# Fitting a helical minibinder to a bacterial tRNA-specific adenosine deaminase

A tryptophan near the target's C-terminus offers a broad aromatic surface at one end of this binding site. From there the site runs across helices and a short strand to a loop bearing a threonine. The target is a tRNA-specific adenosine deaminase from Betaproteobacteria, and the binder has 64 residues in two helices.

Target: MKNDSLIHWHSMFMGVALLAAARSKDARKRNGACIVGPDNKISGVGYNGLPRGCDDHDEHYWQDDDSDPLNSRHSYIVHAEQNAILNCTSLPLHGSTIYATQYPCPRCVQSIIQVGIKRVVYLDKKAHQERVNAASEKMLADAGVEIESLQALQPESAEWSAELAQFIETSTTNR

Starting binder: SSMAEFLKETLEVIAESKQNLREEIKELKEGGEGNEQRIENAAFILSNLEEAEEQFKKFLEKVQ

Predicted structure:
């Protein structure tokens, strides 16, 4: 029985995305992303957080009143995929793959398409967001951008990613 | 173990990416003015990779 099927480029880059997610100050939803060129070089890394100049310690930004955009954290948080794209060393990103810890929302998909990313690999997809995910899926399909779960690409990687996520949680947040 | 093999290979990829970023920063500085934002972006990625490398090394020690 061989172990070489357990080590895969996709699992490695998702691990980088998971570690980036651990840097997020969003205690409720930590997401990360990693962008890799066709030469397998990392060209971008991001995690979800407030824009530059918005103080993480200002409790105003972390409120949960989604009926009022001024008092909703969702108005202020930049998604991991957006931050990864914005922090890339160069654009365009033609032929790149983005590794995301969460299935990308429609706004992130717009950016993914516009910068020339050809493939999305995601770790988790929330079933209760079916309509939102369907909007993302339609744009990706029409634009010819591949999207696949890490589990489907390498079925054994889900166990590794879960173990790594648990290790990161206990190592970085329990200080 | 399979986790140890994963971590070792990930560390090699990170090391190569860090080296490439350092070379890019050097070239951008030698290329004259106007590259400040690109240098800052590369340094940001480098900082994330340095932290990831540290955490992967700790995890590798735990699983070996």
């Amino acid at each position: 029985m061989k172990n070489d099927s357990l080590i895969h480029w996709h699992s490695m880059f998702m691990g980088v995305a998971l570690l980036a997610a651990a840097r997020s100050k969003d205690a409720r939803k930590r997401n990360g992303a990693c962008i890799v060129g066709p030469d397998n070089k990392i060209s971008g890394v991001g995690y979800n957080g407030l824009p530059r100049g918005c103080d993480d310690h200002d409790e105003h930004y972390w409120q949960d009143d989604d009926s009022d955009p001024l008092n909703s954290r969702h108005s202020y948080i930049v998604h991991a995929e957006q931050n990864a794209i914005l922090n890339c060393t160069s654009l365009p990103l033609h032929g790149s793959t983005i590794y995301a810890t969460q299935y990308p929302c429609p706004r992130c998909v717009q950016s993914i398409i516009q910068v020339g990313i050809k493939r999305v690999v995601y770790l988790d997809k929330k079933a209760h967001q079916e309509r939102v995910n369907a909007a993302s899926e339609k744009m990706l399909a029409d634009a010819g951008v591949e999207i696949e779960s890490l589990q489907a690409l390498q079925p054994e990687s889900a166990e590794w990613s879960a173990e790594l996520a648990q290790f990161i949680e206990t190592s970085t947040t329990n200080r | 173990s399979s986790m140890a093999e994963f971590l070792k290979e990930t560390l090699e990829v990170i090391a190569e990416s860090k080296q490439n970023l350092r070379e890019e920063i050097k070239e951008l500085k030698e290329g004259g003015e106007g590259n400040e934002q690109r240098i800052e972006n590369a340094a940001f990625i480098l900082s994330n990779l340095e932290e990831a490398e540290e955490q992967f090394k700790k995890f590798l020690e735990k699983v070996q």

All structures and outcomes here are model predictions, and experiments could show different effects on binding. A script picks the mutations, always in the binder, and each design is built on and compared with the best so far, the working design.

## The second helix and the target's strands

The first design combines S2D, E5H, I45L and F56E. Ser2 grazes target Trp160, Glu5 has no lasting contact, Ile45 rests on target Gly44, and Phe56 covers target Gly15, Leu19 and Leu164. It scores below the start, and the model cannot place it reliably. Putting a charge on a hydrophobic patch at position 56 is a plausible cause, though any of the mutations could contribute.

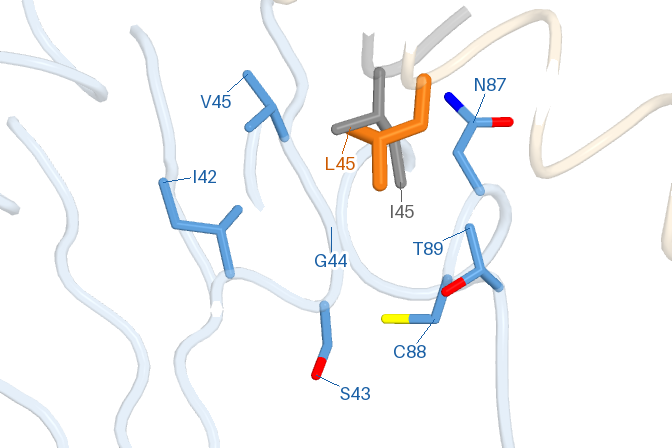
I45L near target Gly44, with the old side chain gray, the new one orange and target residues blue. Each close-up shows one of several predicted models, with close polar atoms joined by dashes; the text follows the consensus of the predictions, so the two can differ.

Next come R38N and I45H. Arg38 brushes target Thr89, while Ile45 lies against target Gly44. The result is a predicted loss, again without a trustworthy binding mode. Glycine leaves the strand's backbone exposed, and isoleucine may fit it better than leucine or histidine, but neither replacement is tested alone.

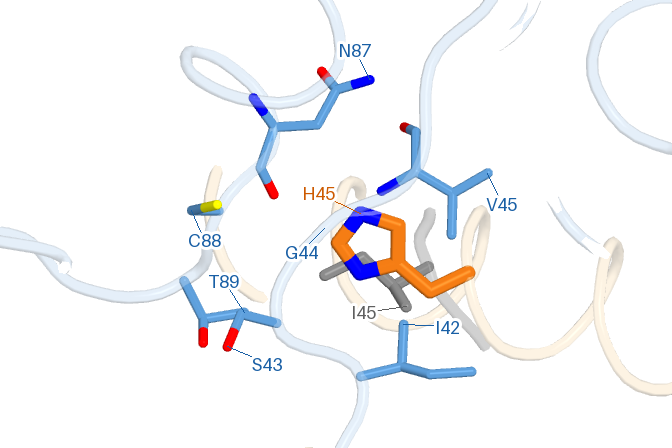
I45H beside target Ser43, Gly44 and Val45.

E40A and F44L replace a salt bridge to target Arg52 and a ring lying against target Tyr47 and Asn87. This design scores below the start, and its placement is uncertain too. Losing the charge pair, the flat aromatic surface or both could be responsible.

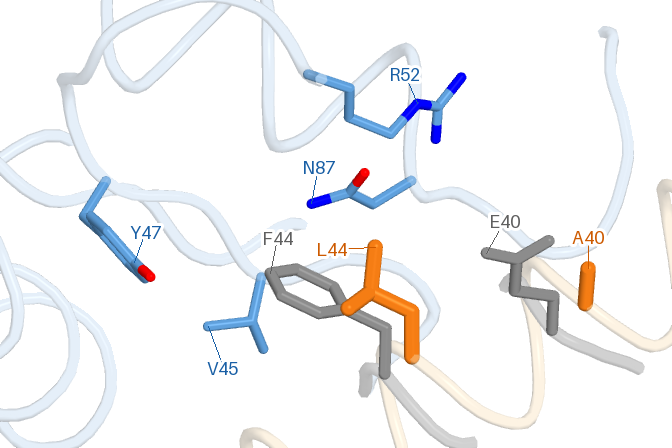
F44L and E40A with target Tyr47, Arg52 and Asn87.

## The Leu19 patch and the edges of the site

E9K and F56Y change residues on different helices. Glu9 leans on target Met12, and Phe56 sits over target Gly15, Leu19 and Leu164. The pair gives a predicted gain and becomes the working design. Tyr56 keeps those partners, Lys9 only skims target His8, and binder Val13 loses target Phe13. Unlike glutamate, tyrosine preserves a ring on this patch, although the contacts do not explain the improvement.

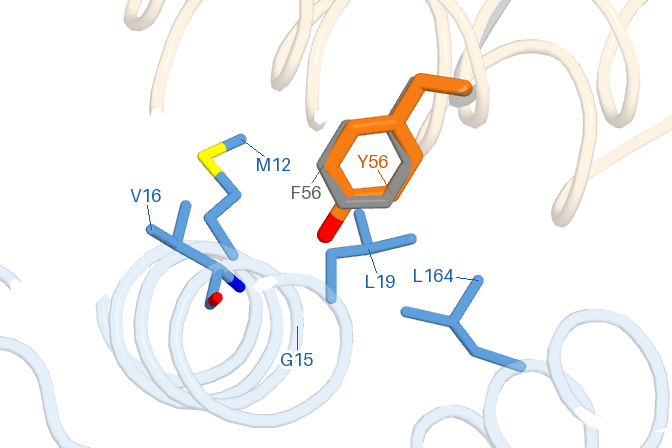
F56Y among target Met12, Gly15, Val16, Leu19 and Leu164.

With N20S and R38H, the outgoing residues make only glancing contact, with target Lys41 and Thr89 respectively. The score is essentially unchanged, and neither mutation is kept. Ser20 stays marginal, while His38 packs against Thr89 and hydrogen-bonds to its backbone. Binder Tyr56 also bonds to the backbone of target Met12. Extra hydrogen bonds may do little more than replace bonds to water.

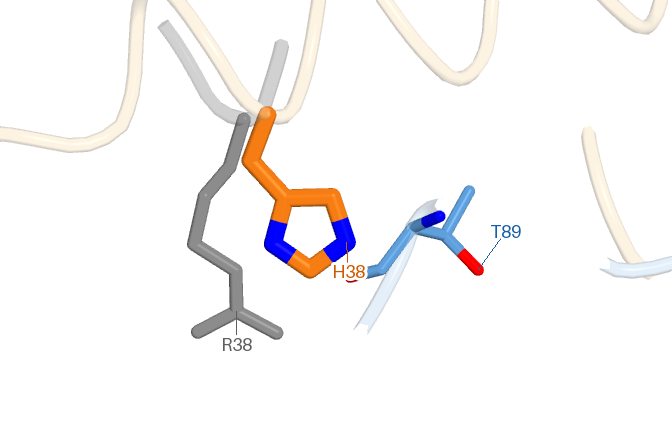
R38H next to target Thr89.

S47A and E51L both face target Arg23, which Ser47 hydrogen-bonds to and Glu51 just reaches. The design scores below the working design. Leu51 lies against the arginine, but Ala47 has no steady partner and binder Asn48 stops packing on it. The new hydrophobic contact may not repay the loss of polar partners near that charge.

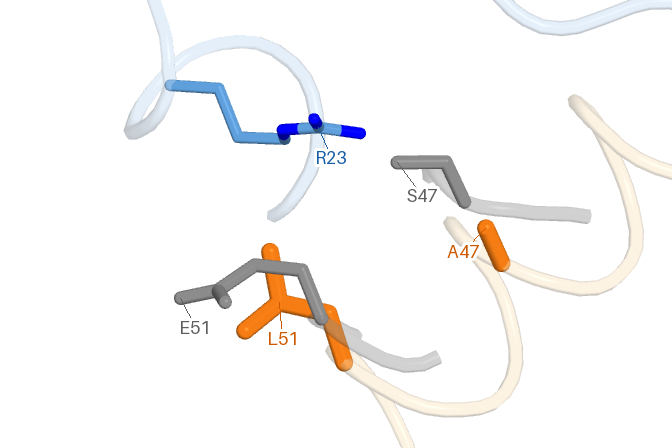
E51L and S47A around target Arg23.

In the design with E24Y and K58I, Glu24 starts against target Thr89 and Lys58 against target Phe167. A predicted loss follows. Both contacts survive, and Tyr24 adds a hydrogen bond to the Thr89 backbone, so the contacts offer no clear explanation.

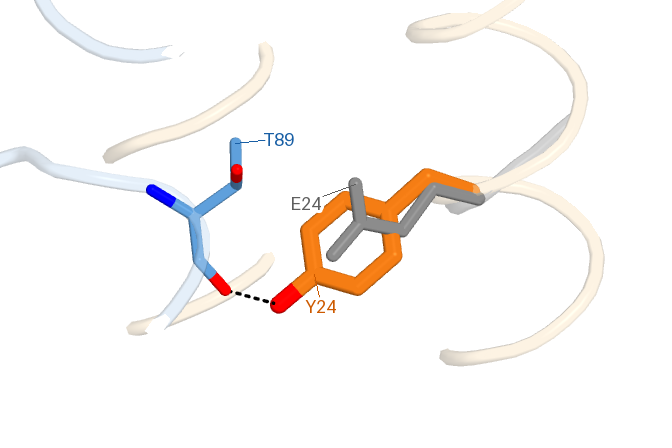
E24Y beside target Thr89.

N20W is made alone, where asparagine hardly reaches target Lys41. It scores level with the working design and is not kept. The indole does settle against the lysine, but covering a flexible side chain at the rim probably adds little.

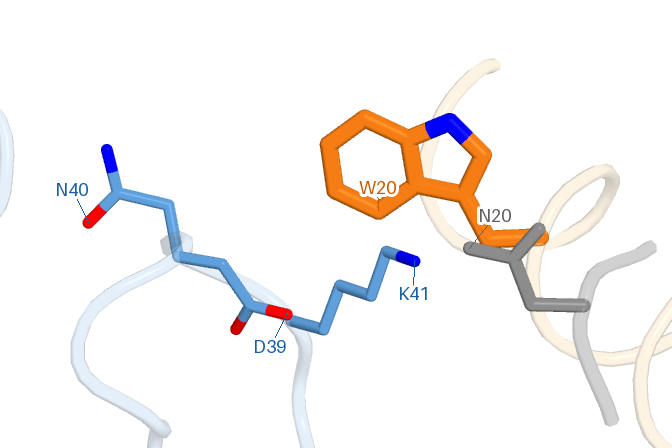
N20W near target Asp39, Asn40 and Lys41.

## Ile42 and the C-terminal helix

S17Q and F59W alter a serine that grazes target Ile42 and a ring resting on target Glu163, Leu164 and Phe167. Together they score far above the working design and replace it. Gln17 packs on Ile42 and hydrogen-bonds to the backbone of target Asn40 and Ile42, while Trp59 keeps the phenylalanine's partners. Glutamine appears to reach backbone groups that serine cannot, and tryptophan probably covers more of the helix. Their separate shares are unknown.

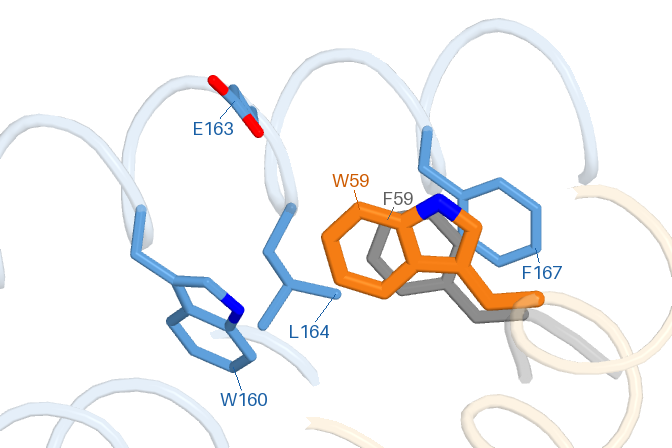
F59W against target Trp160, Glu163, Leu164 and Phe167.

The following design carries R38Y and L49Y. Arg38 now hydrogen-bonds to the backbone of target Thr89, and Leu49 sits against target Val16 and Ile42. The predicted loss is large. Tyr38 touches Thr89 without that bond, and Tyr49 trades Val16 for target Met12. Binder Asn41, Phe44 and Ile45 gain contacts, but Gln17 loses its hold on Ile42 and Asn20 leaves target Lys41. A ring at 49 may crowd the neighboring glutamine.

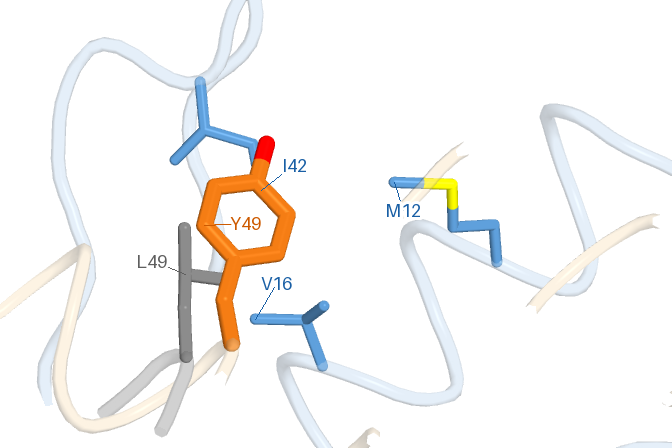
L49Y among target Met12, Val16 and Ile42.

K9E and Q17M exchange a lysine resting on target His8 and the glutamine bonded to the target backbone at Asn40 and Ile42. This design scores far below the working design. Glu9 only brushes His8, and Met17 packs on target Met12, Phe13 and Ile42 without the hydrogen bonds. Binder Asn20 also loses target Lys41, and Glu24 loses target Thr89, which binder Asn41 now touches. Added hydrophobic contact seems a poor substitute for the amide, although position 9 changes as well.

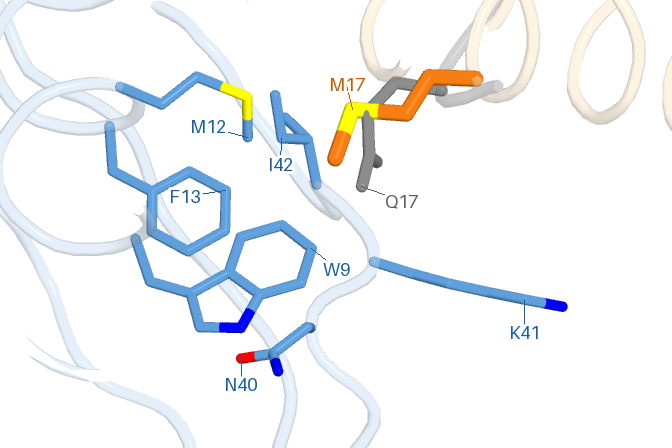
Q17M with target Met12, Phe13, Asn40 and Ile42.

For T10P and V13T, the original residues both touch target Met12, and Val13 also meets target Trp9. The outcome is a predicted loss. Pro10 makes only faint contact with Met12 and target His8, while Thr13 keeps valine's partners and hydrogen-bonds to His8. Proline lacks the backbone NH a helix needs, so it may disturb the first helix.

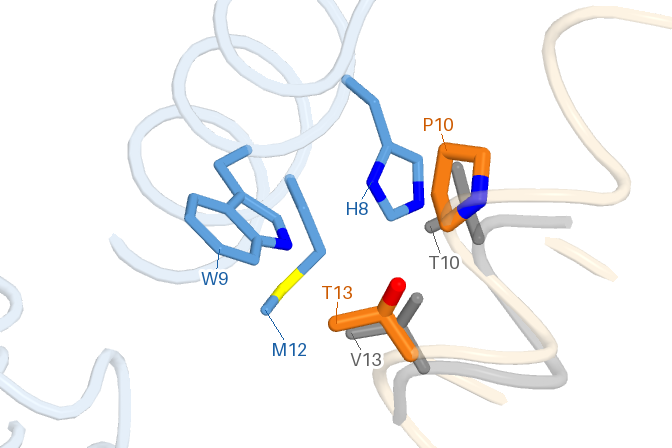
V13T and T10P facing target His8, Trp9 and Met12.

L21I and E24D come next. Leu21 skims target Ile42 and Thr89, and Glu24 both packs on Thr89 and hydrogen-bonds to it. The score hardly moves, and the working design stays. Ile21 grazes only Ile42, the shorter Asp24 has no steady contact, and binder Arg38 loses its bond to Thr89. Binder Lys58 also ends up near the like charge of target Arg175. These bonds to Thr89 look dispensable.

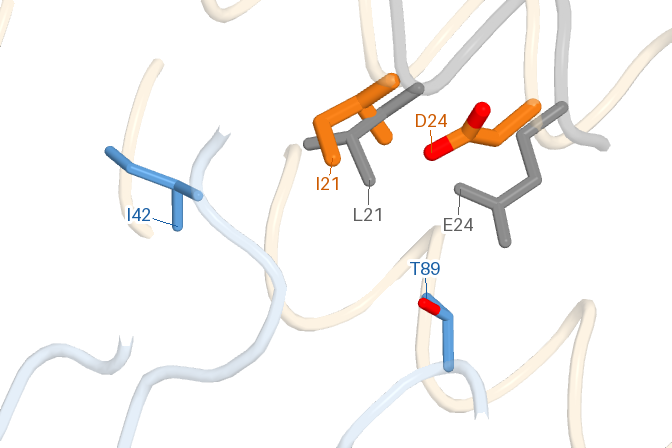
E24D and L21I near target Ile42 and Thr89.

L49F, on its own, replaces the leucine against target Val16 and Ile42. It brings a large predicted loss. Phe49 keeps only Ile42, and the binder shifts. New contacts appear, including a salt bridge from Glu51 to target Arg23, but Val13 leaves target Trp9, Gln17 loses its bond to target Asn40, and Asn20 leaves target Lys41. Together with the tyrosine result, this suggests the space suits leucine better than a rigid ring.

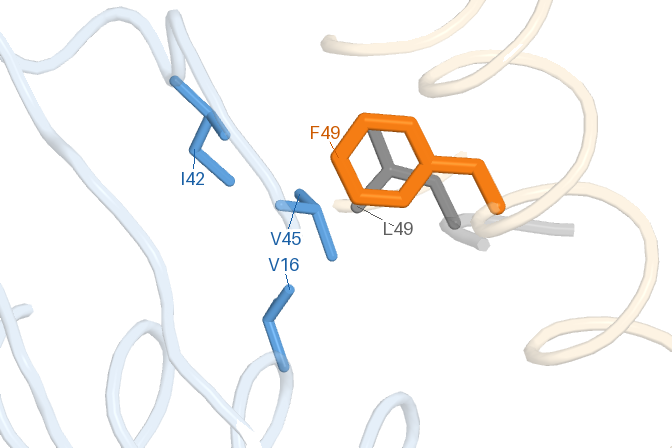
L49F beside target Val16, Ile42 and Val45.

## Around Arg23 and Trp160

E51F is another lone mutation, at a glutamate that currently has no steady partner. It scores above the working design and is carried forward. Phe51 lies on target Leu19 and Arg23, plausibly because a ring can both cover leucine and lie flat along arginine. The earlier Leu51 reached only Arg23 and came with the loss of Ser47.

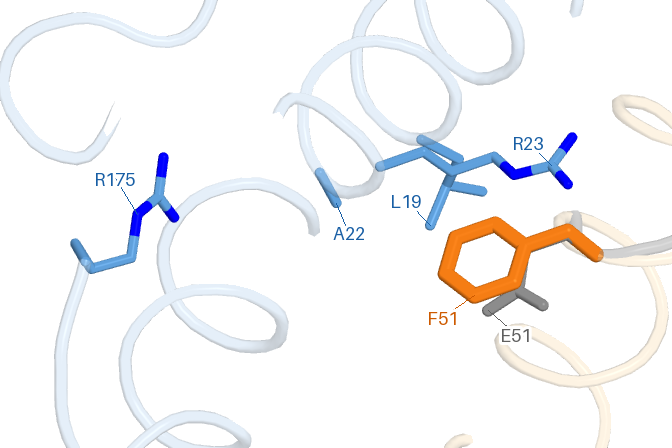
E51F with target Leu19, Ala22 and Arg23.

K9E and E61K reverse the charges of residues that make no lasting target contact at this stage. There is no appreciable predicted change, and neither is kept. The new side chains stay clear of the target too. This hints that Q17M drove the earlier large loss and F56Y the first gain, though the backgrounds differ.

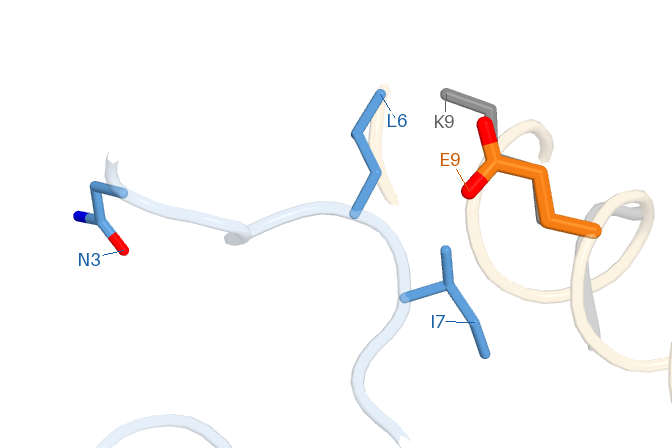
K9E near target Asn3, Leu6 and Ile7.

M3R and E16D involve a methionine on target Trp160 and a glutamate with no steady partner. The design ties with the working design, which stays in place. Arg3 keeps Trp160 and adds a salt bridge to target Glu163, while Asp16 remains unengaged. An exposed charge pair may be worth little in water.

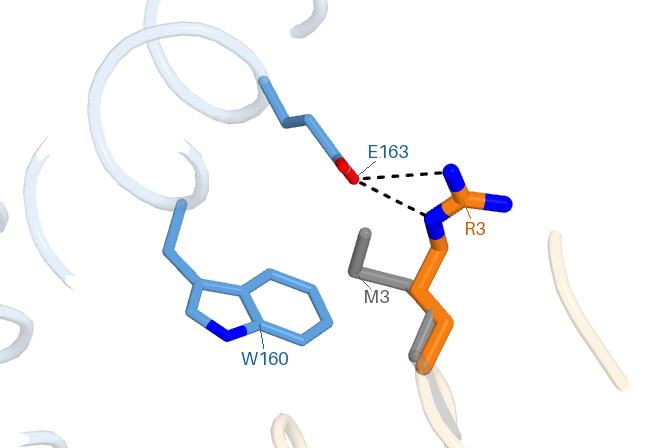
M3R with target Trp160 and Glu163.

F6R, N20Y, S47D and K62Q arrive together. Phe6 packs on target His8, Ser11 and Trp160, and Asn20 on target Lys41. Ser47 hydrogen-bonds to target Arg23, and Lys62 brushes target Phe167 and Ser171. The set yields a predicted gain and becomes the working design.

Arg6 stays on Trp160 and forms a salt bridge with target Glu156, and Asp47 forms one with Arg23. Tyr20 rests on Lys41 and Gln62 on Phe167. Binder Leu7 now reaches Trp160, while Asn48 stops packing on Arg23. Charge matching is a plausible benefit, and the neutral N20W result argues against a big role for Tyr20, but no mutation here is isolated.

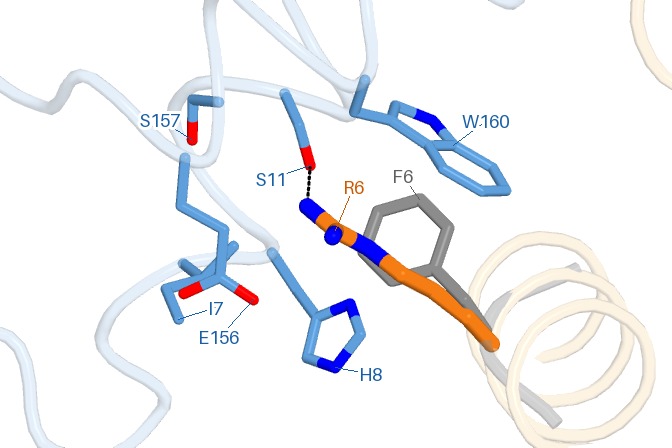
F6R with target His8, Ser11, Glu156 and Trp160.

## The whole interface

The best design carries F6R, E9K, S17Q, N20Y, S47D, E51F, F56Y, F59W and K62Q. It scores far above the start, with a confidently modelled interface.

Final binder: SSMAERLKKTLEVIAEQKQYLREEIKELKEGGEGNEQRIENAAFILDNLEFAEEQYKKWLEQVQ

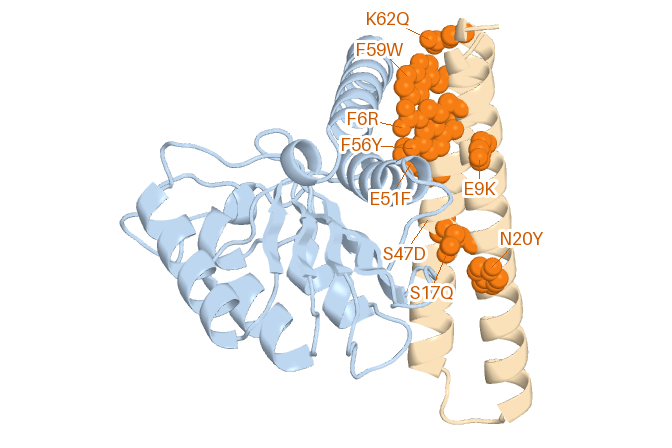
The final complex, with the target pale blue, the binder pale orange and side chains that differ from the start as orange spheres.

The predictions favor aromatic cover on the target's helices: binder Phe51 over Leu19 and Arg23, Tyr56 over Leu19 and Leu164, and Trp59 along Trp160, Glu163, Leu164 and Phe167. In the middle, they favor leucine at binder position 49 against target Val16, and glutamine at 17 bonding to the target backbone at Asn40 and Ile42. Binder Phe44 and Ile45 are worth retaining against the target's strands, and Asp47 and Arg6 complement target Arg23 and Glu156, though all this rests on combined mutations.

Binder positions 9 and 20 look tolerant, and extra bonds to target Thr89 bring no evident predicted benefit. The clearest thing to avoid is a ring at binder position 49. With less certainty, the predictions also disfavor losing the amide at 17, putting a charge at 56, removing the polar group at 47 and placing proline in the first helix.